# Shaping a minibinder for glutathione S-transferase GST-4.5

A tryptophan sits in one helix of this site on glutathione S-transferase GST-4.5, in a patchwork of nonpolar and charged side chains. Facing it is a 64-residue minibinder. Every structure here is a computed model, and every binding outcome is a prediction drawn from such models.

Target: MLTLYLAPGSSSMAAHIALHEVGSAFEARPLSFRRRENRTPEYLALNPEGKVPTLLIDGRPLTEVAAILFYLARSYPGAGLLPQDAEGEAQAVSWMSFAAATLHPARRQGLEHAAAVYGMADRRMAGRSWVLTSYSIADIHLFRLFWRLNTSLRPPTGIFPNLTAHYDRMLARPAVQRTIEAEAAIGYELPA

Starting binder: SPKRRRRRQAYVAQMRQLLREIAEKSSNPDDEEGREELRRLRERLEEVFQAMADDNDQESTRDP

Predicted structure:
């Protein structure tokens, strides 16, 4: 039994997309940060930082976007979301470490800094359809981060041509569309 | 509220239509016309996201 604690448009969107990509049954449990539902004693027992996502695996909590994506990819190998070899797995983890440590915080540091950091990601995507050789959890992680950049700081058109092409490829995926539709129906808060 | 629910449903329907158009155009966006159409669709989608977020903020601040 899989349960995802989410907030529409937050980092949990990546886990939400991955759940649709693997085709697993799951329950979505939305939390409102505006109503402080992430700060109740019950939720903090599951995620002490009060963040989303939290994935419950038969009631046992797993936190951190990259870990949840990795878990789902390993648990559903038929979905093809992670290379099967050690070096391929390491390349996926390397990208997601960069995404979590560098891309994620850059948005809150303003457009100039975000443009420099996302410019590095854009250059790494040159000549590539996907982050790795084929579609993977690294693409899901990158998509959510760029989605949030576009819906908040709204960088000038054309400065990230490779990320933009990647973003359009991601938007065409049924799993991404299902996630966006479901989260829109719940309602976006989109805090700064 | 029934008004908020109707507005949200309208935004979701608009978003769904835009996503279908993006998927259709993304299958082969090799020429300049295709890329420009995707850009316009993407911009409209982002406008809907922002409108939904603004509407939700206004409703939340008015609720007791």
């Amino acid at each position: 039994m899989l349960t995802l604690y989410l907030a529409p448009g937050s980092s949990s969107m990546a886990a939400h997309i991955a759940l649709h990509e693997v085709g697993s049954a799951f329950e979505a449990r939305p939390l409102s940060f505006r109503r402080r539902e992430n700060r109740t004693p019950e939720y903090l027992a599951l995620n002490p930082e009060g963040k989303v996502p939290t994935l419950l695996i038969d009631g046992r909590p797993l936190t951190e976007v990259a870990a949840i994506l990795f878990y789902l990819a390993r648990s559903y190998p038929g979905a093809g979301l992670l290379p099967q070899d050690a070096e391929g797995e390491a390349q996926a983890v390397s990208w997601m470490s960069f995404a979590a440590a560098t891309l994620h915080p850059a948005r809150r540091q303003g457009l100039e800094h975000a443009a420099a950091v996302y410019g590095m990601a854009d250059r790494r995507m040159a000549g590539r359809s996907w982050v790795l050789t084929s579609y993977s959890i690294a693409d899901i992680h990158l998509f959510r981060l760029f989605w949030r950049l576009n819906t908040s700081l709204r960088p000038p058109t054309g400065i990230f041509p490779n990320l933009t092409a990647h973003y359009d490829r991601m938007l065409a995926r049924p799993a991404v569309q299902r996630t966006i539709e479901a989260e829109a129906a719940i309602g976006y808060e989109l805090p700064a | 509220s029934p008004k908020r629910r109707r507005r949200r449903q309208a935004y979701v329907a608009q978003m769904r239509q835009l996503l279908r158009e993006i998927a259709e155009k993304s299958s082969n966006p090799d020429d300049e016309e295709g890329r420009e159409e995707l850009r316009r669709l993407r911009e409209r989608l982002e406008e809907v996201f922002q409108a939904m977020a603004d509407d939700n903020d206004q409703e939340s601040t008015r609720d007791p």

Each mutant is built on the incumbent, the best design so far, and compared with it. Mutations always refer to the binder.

## 1. R42K

Verdict on R42K?

Prediction: Strongly detrimental.

In binder helix 2, Arg42 lies against the target's Tyr167 and forms a salt bridge with Asp168. Lysine keeps the bridge but leaves the tyrosine, and binder Ile22 loses the target's Leu171. Charge alone seems insufficient; arginine's broad, flat tip may matter too.

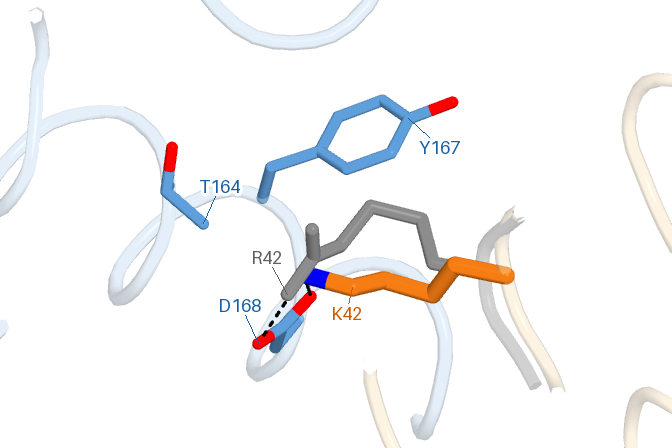
R42K near target Thr164, Tyr167 and Asp168, with the old side chain gray, the new one orange and target residues blue. The close-ups each come from a single predicted structure, whose polar contacts are dashed; a bond that most other predictions lack is treated as absent in the text.

## 2. D30E

Claim: the D30E mutant binds better than the incumbent. Agree or disagree?

Prediction: Disagree; it is about equal.

Neither acid makes lasting target contact from this binder loop. Binder Arg8 loses a hydrogen bond to the backbone of target Ala185, apparently at little cost. The starting design stays.

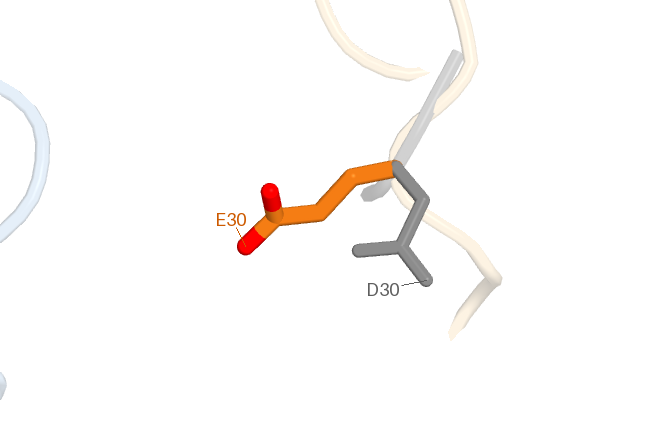
D30E, with no target residue close enough to draw.

## 3. R8I and N56L

Could you tell me whether R8I with N56L tends to improve or spoil binding?

Prediction: It spoils it badly.

Arg8, in binder helix 1, hydrogen-bonds to the backbone of target Ala185 and Ile186, while binder Asn56 does likewise at Tyr188. Neither replacement side chain can hydrogen-bond. Ile8 only rests on Ala185, and Leu56 grazes Gly187. Exposed backbone probably favors polar partners, though the blame cannot be divided.

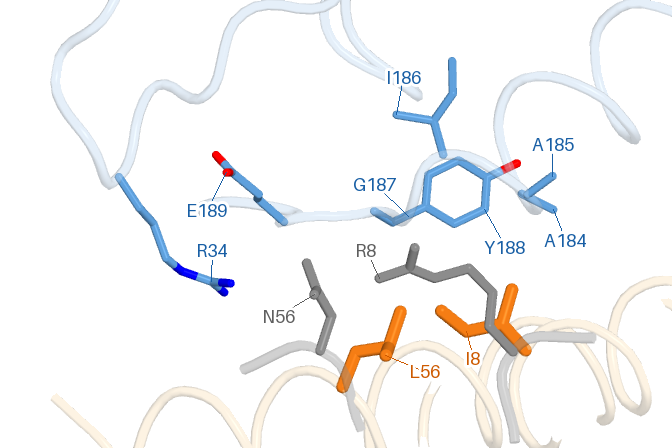
R8I and N56L near target Arg34 and the stretch from Ala184 to Glu189.

## 4. I22D and E46A

With I22D and E46A, is binding tightened or loosened?

Prediction: Greatly loosened, by the look of it.

Binder Ile22 covers the target's Leu171, whereas binder Glu46 only brushes Asn150 and Tyr167. The mutant has no reliable modelled placement. Putting a charge against leucine, near the target's acidic Asp168, is a plausible cause, but E46A may contribute.

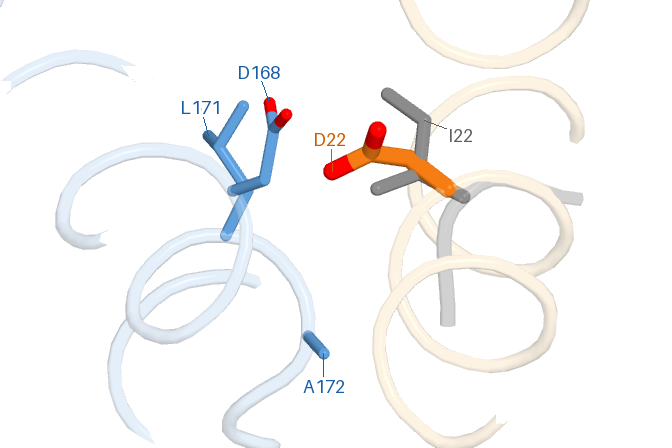
I22D laid onto the earlier design's pose, near target Asp168, Leu171 and Ala172.

## 5. A23L and E43S

Are A23L and E43S likely to hurt the interaction?

Prediction: Yes, severely.

Ala23, in binder helix 1, sits against the target's Ala172, and binder Glu43 scarcely reaches Thr157. Again the mutant finds no dependable docking position. Two facing alanines suggest a gap too narrow for leucine, although A23L is not tested alone.

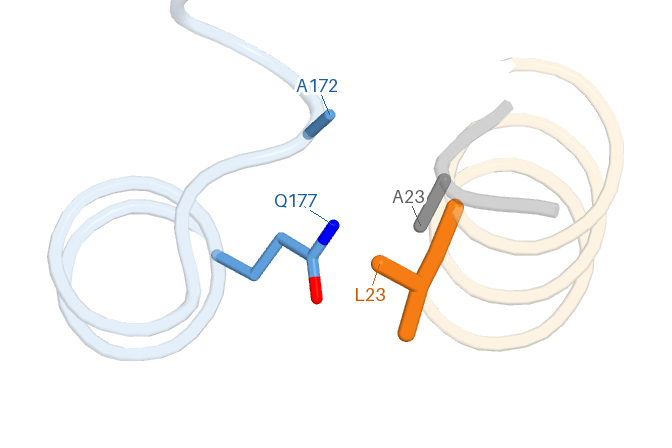
A23L near target Ala172 and Gln177.

## 6. F49Q

Verdict on F49Q?

Prediction: Neutral.

Phe49, in binder helix 2, touches the target's Trp147, Thr151, Ile180 and Tyr188. Glutamine retains only the two aromatic partners, and binder Asn56 stops leaning on Tyr188. The contacts do not explain why these losses cost so little. Phe49 stays.

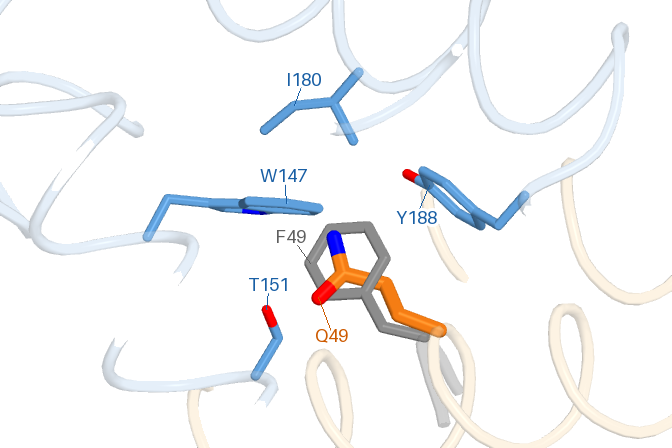
F49Q among target Trp147, Thr151, Ile180 and Tyr188.

## 7. E46L

Claim: the E46L mutant binds better than the incumbent. Agree or disagree?

Prediction: Agree, it binds better.

Glu46, in binder helix 2, hardly meets the target's Asn150 and Tyr167. Leucine settles against Thr151 and Arg154, and binder Leu38 and Arg42 gain packing on target Asp168. Threonine's methyl group and arginine's carbon chain offer nonpolar surface that leucine probably covers well. This mutant becomes the incumbent.

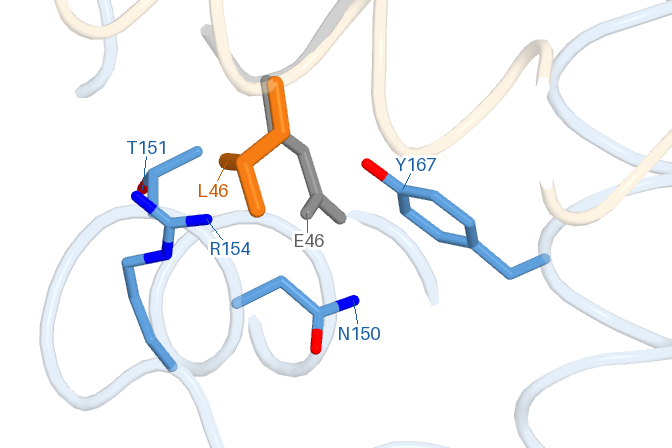
E46L near target Asn150, Thr151, Arg154 and Tyr167.

## 8. L19F and D63E

Do L19F and D63E together tend to improve or spoil binding?

Prediction: They tend to spoil it.

Binder Leu19 nestles against the target's Gln177 and Ile180, with its backbone hydrogen-bonded to Gln177. Phenylalanine adds contact with Glu181 but loses that bond. In the binder's tail, Asp63 forms salt bridges with target Arg107 and Arg108, which Glu63 does not sustain. Either loss could be responsible.

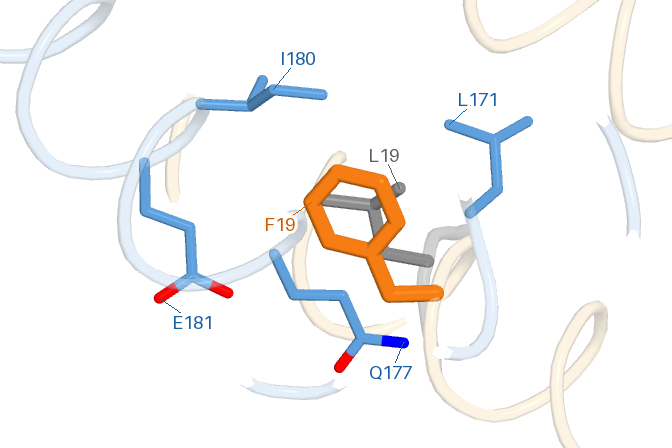
L19F near target Leu171, Gln177, Ile180 and Glu181.

## 9. T61V and P64Q

With T61V and P64Q, is binding tightened or loosened?

Prediction: Seemingly neither.

Both lie in the binder's tail. Position 61 stays clear of the target, and Gln64 gives up proline's faint touch on target Pro191. Binder Arg8 also slips off target Ile186. These tail positions appear to contribute little, and the incumbent stands.

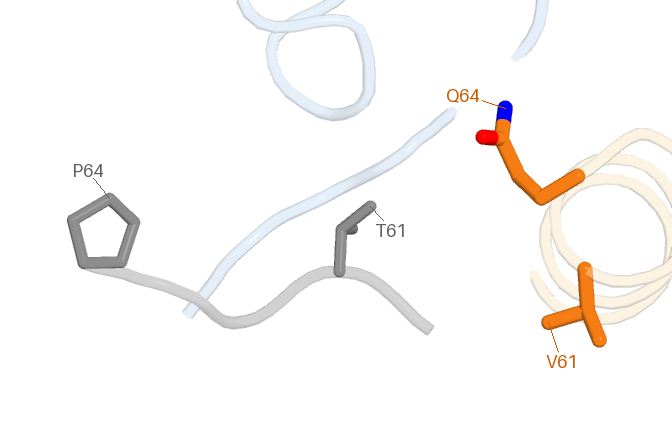
P64Q and T61V, with the old binder laid onto the new pose and no target residue close enough to draw.

## 10. A23I and D63R

Are A23I and D63R likely to hurt the interaction?

Prediction: Yes, a great deal.

No trustworthy complex emerges. Isoleucine may crowd the target's Ala172, as suspected for leucine. However, D63R also puts a positive charge where the binder paired with target Arg107 and Arg108, so repulsion is another candidate.

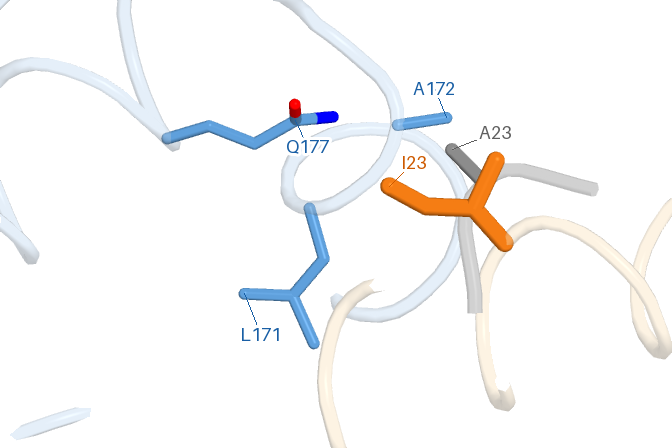
A23I near target Leu171, Ala172 and Gln177.

## 11. L19A and D57Q

Verdict on L19A with D57Q?

Prediction: Strongly detrimental.

Binder Ala19 no longer holds the target's Gln177 or Ile180. Binder Gln57 touches target Arg34 but lacks aspartate's salt bridge. Binder Asn56 gains target Gly187, while Leu38 leaves Asp168. Leucine may be the best-fitting size at 19, though both its replacements come with a lost salt bridge elsewhere.

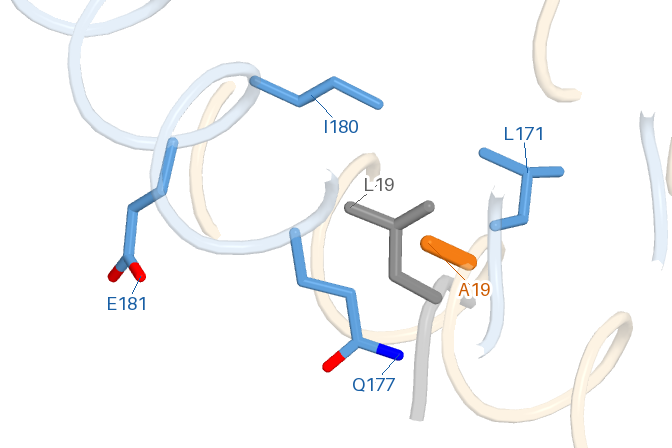
L19A near target Leu171, Gln177, Ile180 and Glu181.

## 12. R42H and T61Y

Claim: the mutant with R42H and T61Y binds better than the incumbent. Agree or disagree?

Prediction: Disagree; it binds far worse.

Binder Arg42 now spans the target's Thr164, Tyr167 and Asp168. Histidine, shorter and mostly uncharged, keeps Tyr167 and hydrogen-bonds to Asn150 but forfeits the salt bridge. Binder Glu43 gains a hydrogen bond to target Thr157, while Arg8 and Val12 lose packing on target Ile186 and Ala185, respectively. Binder Tyr61 makes no lasting contact, so R42H is the likelier cause.

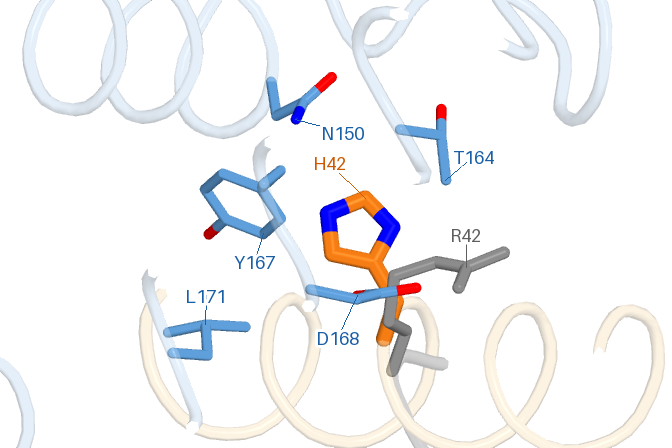
R42H near target Asn150, Thr164, Tyr167, Asp168 and Leu171.

## 13. Q50V and A53I

Could you tell me whether Q50V with A53I tends to improve or spoil binding?

Prediction: It tends to improve it.

In the incumbent's helix 2, Gln50 only skims the target and Ala53 has no stable contact. Val50 rests on the target's Arg154, while Ile53 reaches Thr151, Tyr188 and Leu190. Binder Met15 gains target Ile180, and binder Glu59 pairs with Arg34; binder Arg39 and Phe49 release Thr157 and Tyr188, respectively. Better nonpolar filling probably helps, though neither mutation can claim sole credit. Both enter the new incumbent.

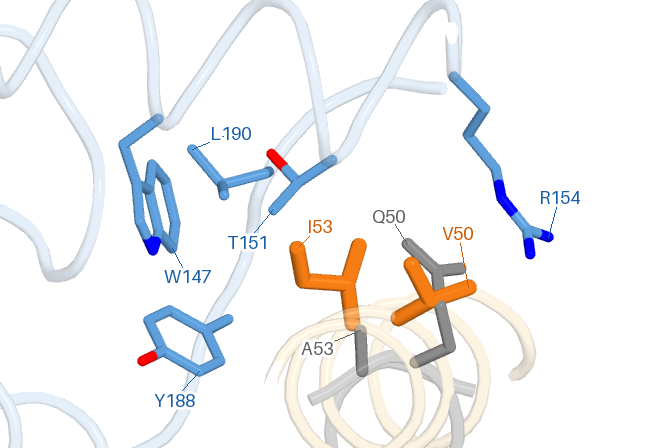
A53I and Q50V near target Trp147, Thr151, Arg154, Tyr188 and Leu190.

## 14. R16K

With R16K, is binding tightened or loosened?

Prediction: Seemingly neither.

Arg16, in binder helix 1, forms a salt bridge with the target's Glu181; lysine merely touches it. Binder Asn56 also loses its hold on target Tyr188, and Glu59 its bridge to Arg34. These polar links may be individually modest, but the contacts leave the tie unexplained. Arg16 stays.

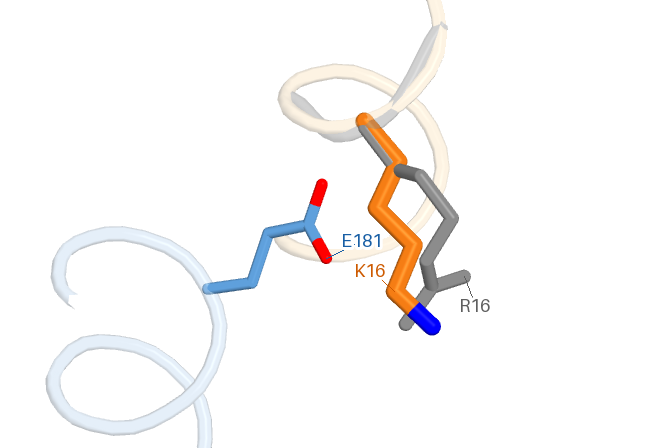
R16K beside target Glu181.

## 15. R42Y and D57V

Are R42Y and D57V likely to hurt the interaction?

Prediction: Yes, considerably.

Binder Tyr42 touches the target's Asp168 and Leu171, without arginine's salt bridge or its contacts with Thr164 and Tyr167. Binder Leu19, Ile22 and Leu38 each lose packing, although Arg8 and Met15 make gains. Position 57 is marginal here as either aspartate or valine, which points toward the uncharged ring at 42.

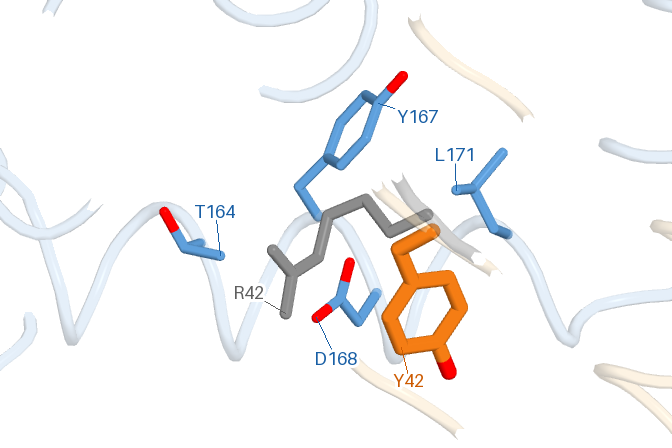
R42Y near target Thr164, Tyr167, Asp168 and Leu171.

## 16. R42L and N56G

Verdict on R42L with N56G?

Prediction: Detrimental.

Binder Leu42 touches only the target's Asp168 and cannot pair with its charge. Binder Gly56 keeps a backbone hydrogen bond to target Arg34 but loses asparagine's bond and packing at Tyr188. Either change could hurt. The contacts do not show why the drop is smaller than with other replacements at 42.

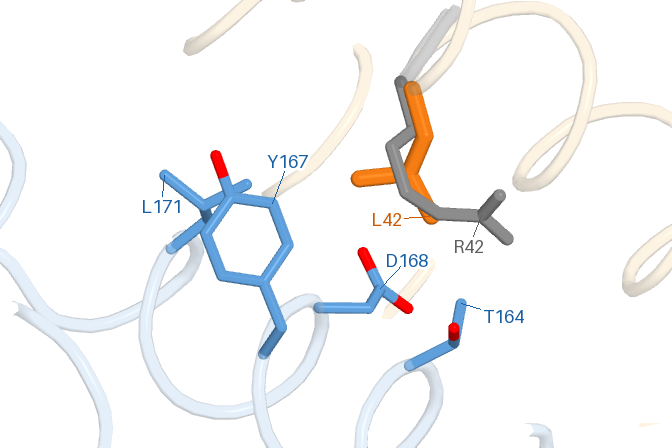
R42L near target Thr164, Tyr167, Asp168 and Leu171.

## The resulting design

The best design is mutant 13, carrying E46L, Q50V and A53I. It is predicted to bind better than the starting design, with a confidently modelled interface.

Final binder: SPKRRRRRQAYVAQMRQLLREIAEKSSNPDDEEGREELRRLRERLLEVFVAMIDDNDQESTRDP

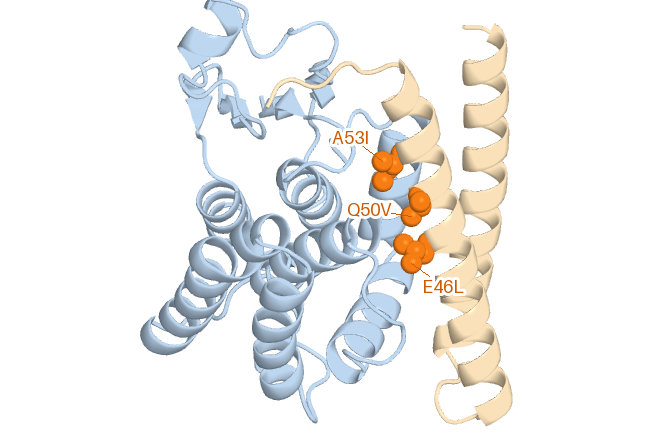
The final complex, with the target pale blue, the binder pale orange and side chains that differ from the start as orange spheres.

## What this target wants

The predictions favor arginine at binder position 42, where it both pairs with target Asp168 and lies against Tyr167. No replacement tried does both. They also favor aliphatic side chains along helix 2: Leu46 by the target's Asn150 and Thr151, and the pair of Val50 on Arg154 and Ile53 against Thr151, Tyr188 and Leu190.

Less certainly, since the evidence comes from double mutants, they favor binder Leu19 against target Gln177 and Ile180, nonpolar Ile22 on Leu171, and small Ala23 opposite Ala172. Arg8 and Asn56 appear to suit the target's backbone from Ala185 to Tyr188. Binder positions 16, 30, 49, 61 and 64 tolerate the changes tried in the neutral mutants, without predicted gain.

The models caution against replacing Arg42, even with lysine, and more tentatively against charge at 22, bulk at 23, resizing 19, or making both 8 and 56 nonpolar.